Researcher: A helical glutamine sits at the heart of this site on the target, a DGC domain-containing protein from Bacillota. How does the starting nanobody meet it?

Target: MEENRSIEQGLIYLVACSGACSNFGQLSARVMSRLGKEKYGKPFCLAGLGAHLPRFIERGKQGSFIVIDGCPQQCALKTVEHAGMKSVKSIVIAQLGVEKKTGSFEISPEEVERVFEQVRRLLNEEADLHSLSEA

Starting nanobody: QVQLQESGGGLVQAGGSLRLSCAASGSISKDDSTTWYRQAPGKQREWVATMVYLGILLYASSVEGRFTLSRDNAKNTVYLQMNSLKPEDTAVYYCNLVDQYGSYWGQGTQVTVSS

Modeller: Numbering each chain sequentially, that glutamine is Q95, touched by the binder's CDR1 and CDR3. CDR2 rests on target L122, while the framework covers the target's G97–E99 loop, with binder R45 forming a salt bridge to E99. All structures and outcomes here are computed predictions, judged at the interface rather than measured. Each variant builds on the incumbent, the best design so far.

Researcher: What does V52Y do in CDR2?

Modeller: It ranks lower, so the starting design stays. Binder V52 packs against target L122; with the larger tyrosine, the complex has no reliable pose to explain the drop.

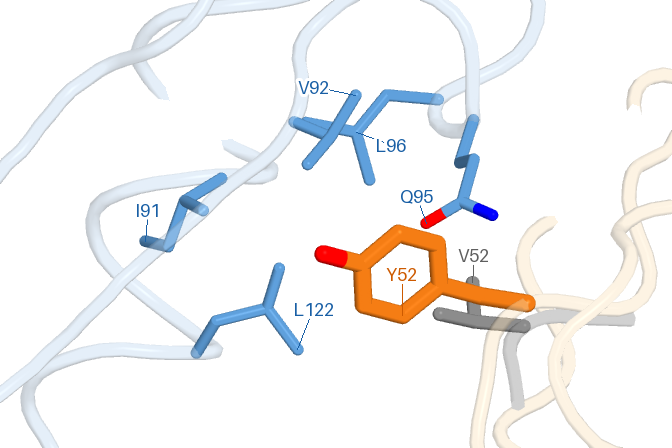
V52Y near target Q95, L96 and L122, with the old side chain gray, the new one orange and target residues blue. Dashes in these pictures mark polar contacts in a single prediction; the text goes by what most predictions agree on, which may be fewer bonds.

Researcher: And Y101D in CDR3?

Modeller: Predicted binding is reduced, and the mutation is dropped. The tyrosine only grazes target Q73, which hardly explains why the aspartate leaves the pose uncertain.

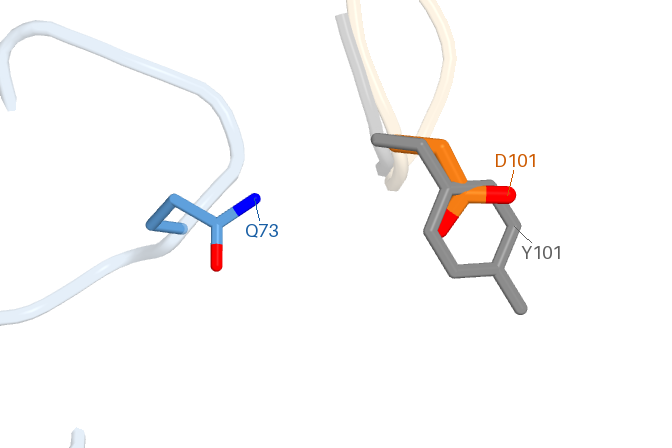
Y101D beside target Q73.

Researcher: What about D31T, L57F, V98A and Y101Q together?

Modeller: That scores far below the incumbent, with no dependable pose. Binder D31 has a backbone hydrogen bond with target Q95, and binder V98 lies against A94 and Q95; L57 and Y101 make only glancing contact. Alanine may cover too little, but no mutation is isolated.

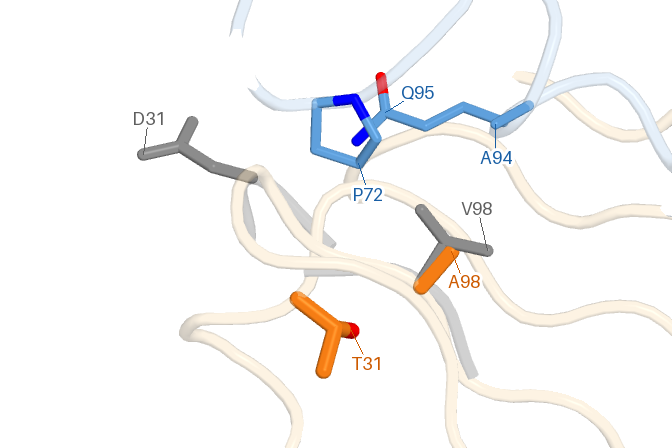
V98A and D31T laid onto the earlier pose, near target P72, A94 and Q95.

Researcher: How does D99I fare in CDR3?

Modeller: Predicted binding is essentially unchanged, so the incumbent stays. Either side chain just brushes target P72. Binder T50 gains contact with target L96, while binder Y37 loses its hydrogen bond to G97 and packing on E99, perhaps an even trade.

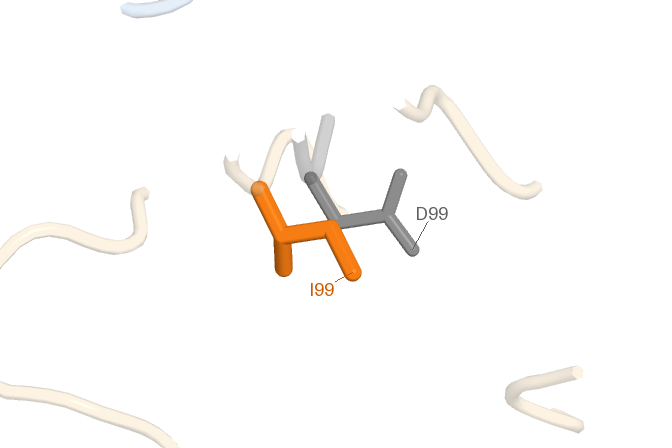
D99I, with no target residue close enough to draw.

Researcher: Suppose D32S, V52Y, Y101D and S103Q are combined?

Modeller: This variant ranks higher and becomes the incumbent. The pose shifts, and binder Y52 spreads over target Q95, L96 and L122 while hydrogen-bonding to the V92 backbone, suiting a ring with a polar tip. The other mutated residues touch only lightly, though the backbones of binder V98 and Q100 gain hydrogen bonds to target Q95 and Q73. V52Y and Y101D each rank lower alone, so context evidently matters.

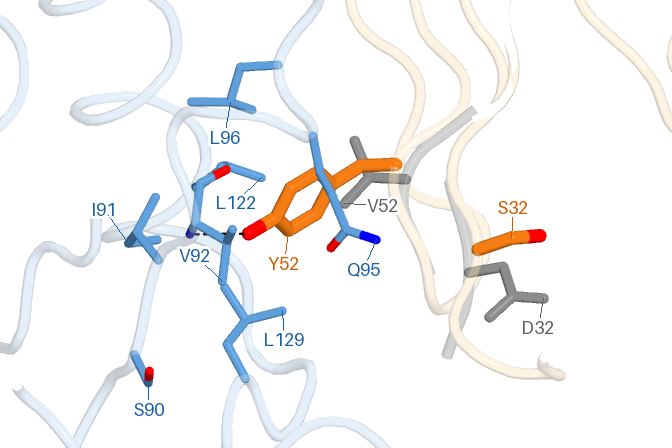
V52Y and D32S, with target V92, Q95, L96 and L122.

Researcher: From there, K30S, D31N, Y52N and Q103E?

Modeller: Predicted binding is sharply reduced, and no clear pose emerges. In the incumbent, binder D31 engages target Q95, L132 and S133, whereas K30 and Q103 contribute little contact. Small, polar asparagine plausibly cannot replace Y52 against the target's leucines, though the other mutations may share the blame.

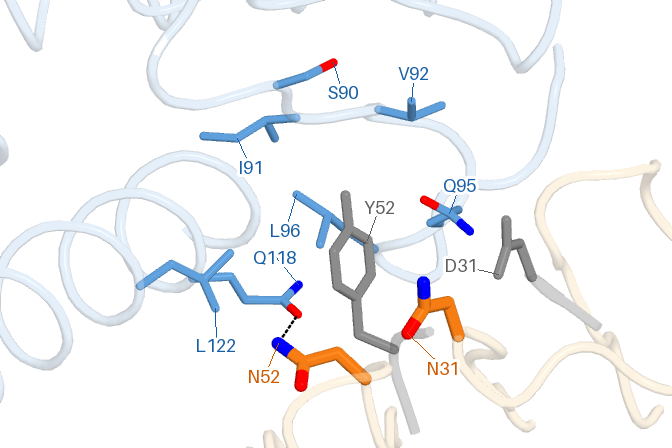
Y52N and D31N near target V92, Q95, L96 and L122.

Researcher: And D31K, Y52I, L57I and Q103E?

Modeller: Also far below the incumbent, without a trustworthy pose. Isoleucine keeps binder position 52 hydrophobic but cannot make tyrosine's hydrogen bond, and position 31 reverses charge. The contacts do not single out a cause.

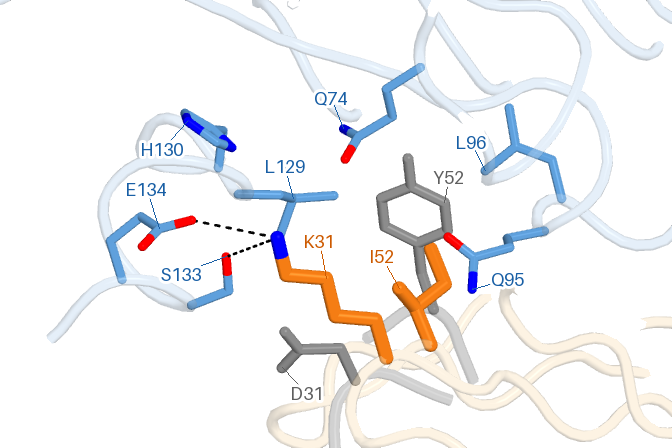
Y52I and D31K, with target Q95, L96, S133 and E134.

Researcher: What of D31K, Y52M, L58F and Q100K?

Modeller: It is predicted to bind better, and all these mutations carry forward. Binder M52 gives up the bond to target V92 but stays against L96 and L122, while F58 adds L122 to its contacts with Q118 and R121. Flexible methionine and a flat ring plausibly suit this hydrophobic patch. Binder K31 keeps target Q95 and L132, and bonds to the S131 backbone instead of S133. Binder K100 loses glutamine's bond to target Q73, while the backbone of binder L57 gains one to R121.

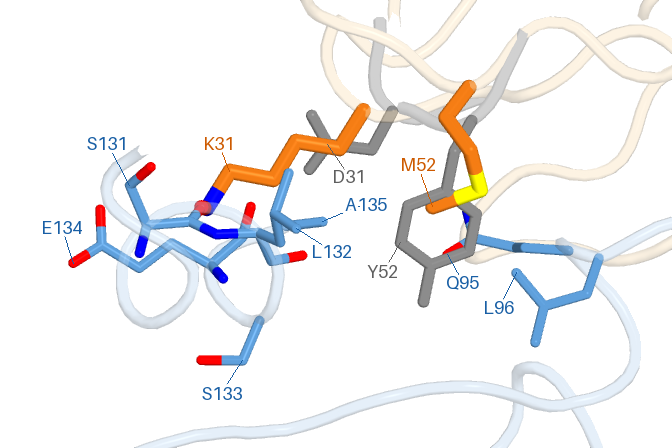
Y52M and D31K, with target Q95, L96, S131 and L132.

Researcher: What happens with F58L alone?

Modeller: It ranks much lower, so phenylalanine stays. Leucine retains only target Q118, losing R121 and L122. Binder L57's bond to R121 and T50's contact with target L96 also disappear, suggesting that the ring seats CDR2 as a whole.

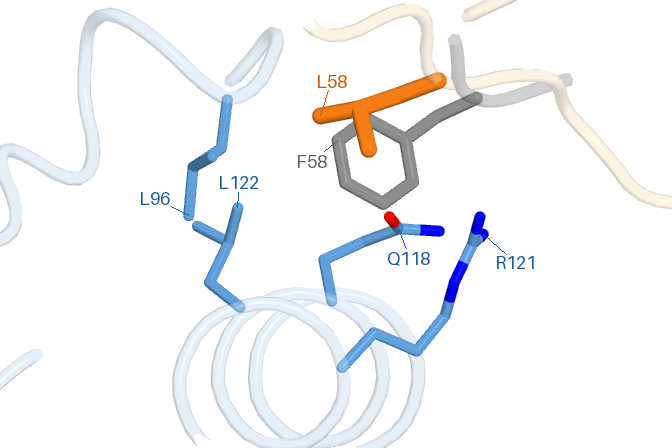
F58L beside target L96, Q118, R121 and L122.

Researcher: How about T50F in CDR2?

Modeller: It is predicted to bind far worse. Binder T50 already rests against target L96, so a ring may not fit, although no reliable pose is available to confirm that.

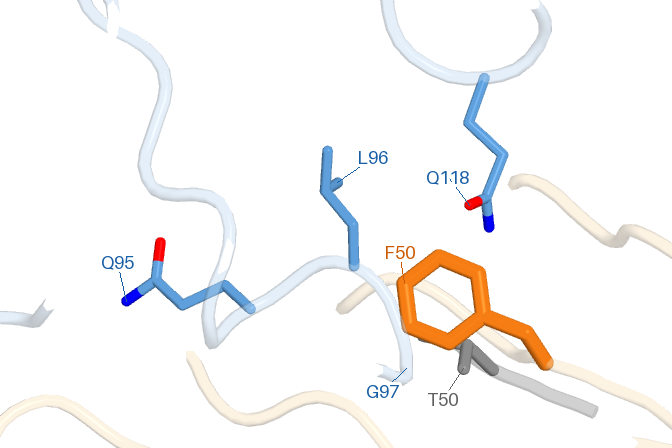
T50F near target Q95, L96, G97 and Q118.

Researcher: And S29L, S33D, Y53N and L57V?

Modeller: The variant scores far below the incumbent and has no settled pose. Binder S33 nestles against target Q95 and hydrogen-bonds to its backbone, where a charged aspartate may sit poorly. Binder L57's bond to target R121 is also at stake, while S29 and Y53 have little contact to lose.

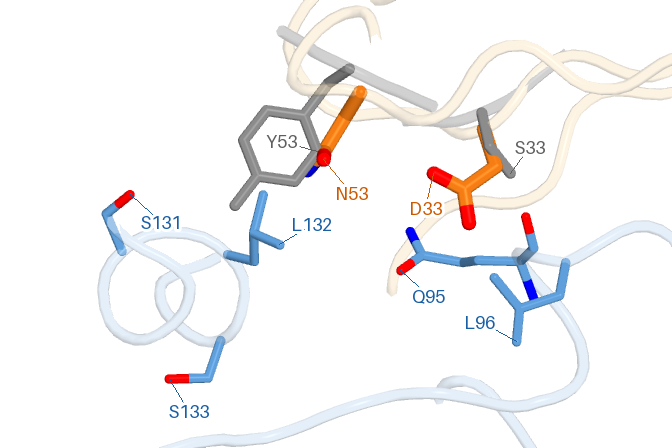
S33D and Y53N laid onto the earlier pose, near target Q95, S131 and L132.

Researcher: What does D99R do?

Modeller: Predicted binding is greatly reduced, and the pose becomes uncertain. Binder D99 only skims target P72, so contacts do not explain this. Isoleucine is tolerated in the starting design, which hints at trouble with arginine's length or charge.

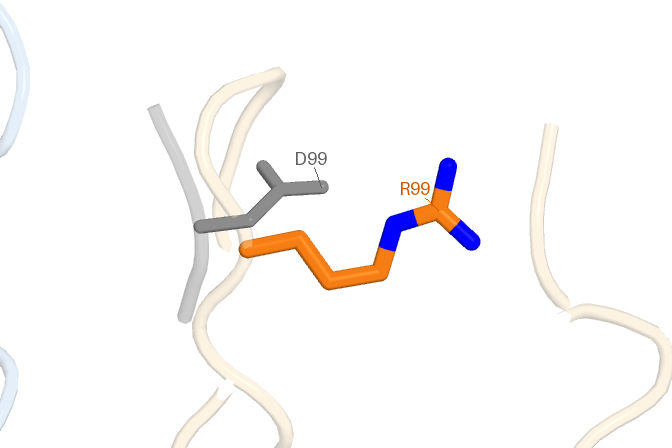
D99R, with no target residue near enough to show.

Researcher: And S33M in CDR1?

Modeller: It ranks far lower, with no credible pose. Methionine removes the hydroxyl that can bond to the backbone of target Q95, and probably crowds that spot.

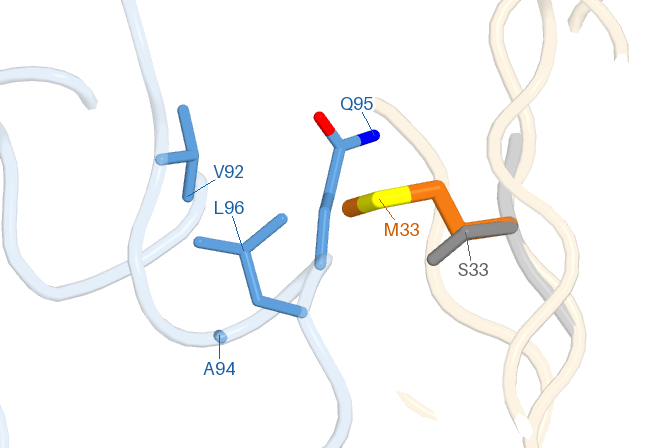
S33M laid onto the earlier pose, near target A94, Q95 and L96.

Researcher: What about T35K, T50M, Y53V and F58N?

Modeller: This is predicted to bind much worse, again with an unresolved pose. Longer side chains replace the binder threonines lying against target G97 and L96, and the F58 ring is gone. Any of these could be costly; Y53 only brushes the target.

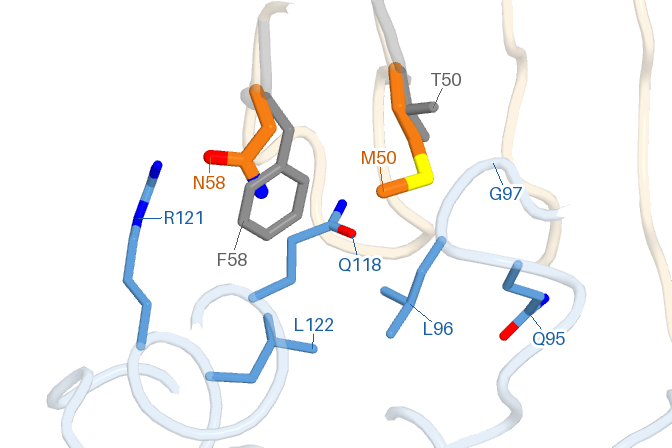
F58N and T50M laid onto the earlier pose, with target L96, Q118, R121 and L122.

Researcher: How does S33T compare?

Modeller: It scores far below the incumbent, without a firm pose. Threonine keeps a hydroxyl, so even an added methyl seems too much against target Q95. Tight space would fit the aspartate and methionine results too.

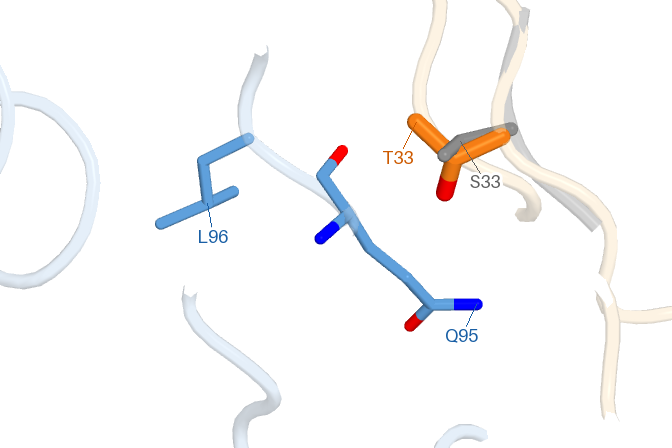
S33T laid onto the earlier pose, beside target Q95 and L96.

Researcher: And I56T in CDR2?

Modeller: Predicted binding is improved, making this the incumbent. Threonine preserves isoleucine's contact with target L122 and adds a hydrogen bond to E126, apparently suiting the border between hydrophobic and acidic surface. Binder L54 also gains contact with target E126 and D128, and binder K30 with E134.

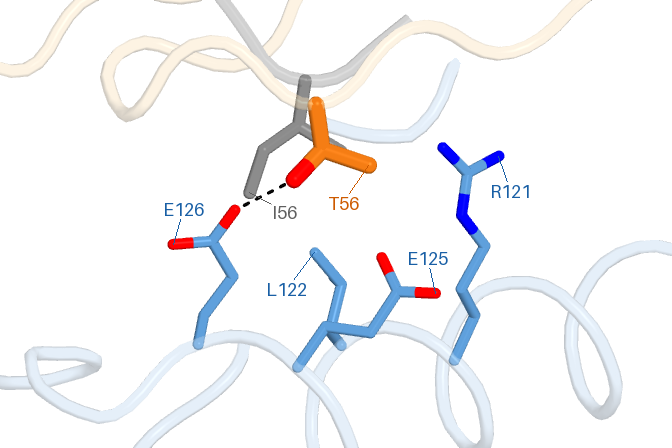
I56T beside target R121, L122, E125 and E126.

Researcher: What about K30S, M52F, L57P and G102D?

Modeller: They rank about level with the incumbent and are not kept. Binder F52 holds methionine's contacts and adds target L129, and P57 retains the backbone bond to R121. Binder S30 loses target E134, and D102 loses a faint touch on P72. Gains and losses may cancel.

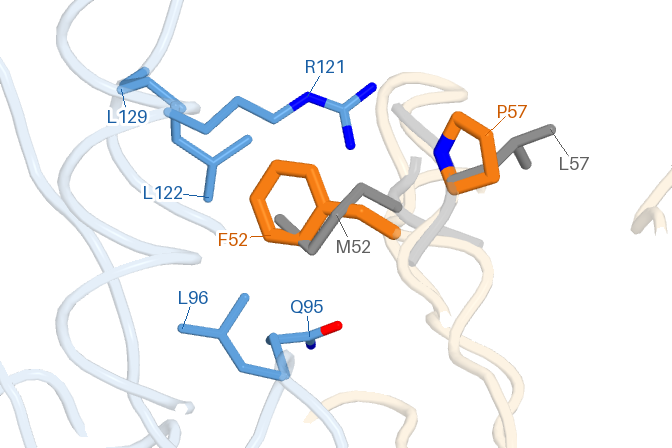
M52F and L57P, with target Q95, L96, R121, L122 and L129.

Researcher: Which design comes out best overall?

Modeller: The one carrying D31K, D32S, V52M, I56T, L58F, Q100K, Y101D and S103Q. It ranks far above the start, with a confidently predicted interface.

Final nanobody: QVQLQESGGGLVQAGGSLRLSCAASGSISKKSSTTWYRQAPGKQREWVATMMYLGTLFYASSVEGRFTLSRDNAKNTVYLQMNSLKPEDTAVYYCNLVDKDGQYWGQGTQVTVSS

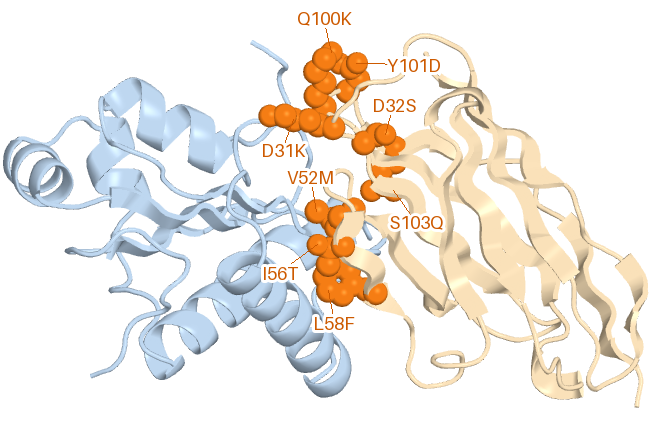
The final complex, target pale blue and binder pale orange, with side chains that differ from the start as orange spheres.

Researcher: So what does this target want from a binder?

Modeller: The predictions favor hydrophobic cover for target L96 and L122, with methionine or an aromatic at binder position 52, depending on context, and phenylalanine at 58. At the patch's edge, they favor threonine at 56, bonding to target E126. Around target Q95, they favor a small serine at binder position 33, with backbone hydrogen bonds from K31 and V98. The framework's Y37, R45, W47 and W105 hold the target's G97–E99 loop throughout, but are never varied. The predictions argue against enlarging binder S33 or T50, shrinking F58, or putting arginine at binder position 99.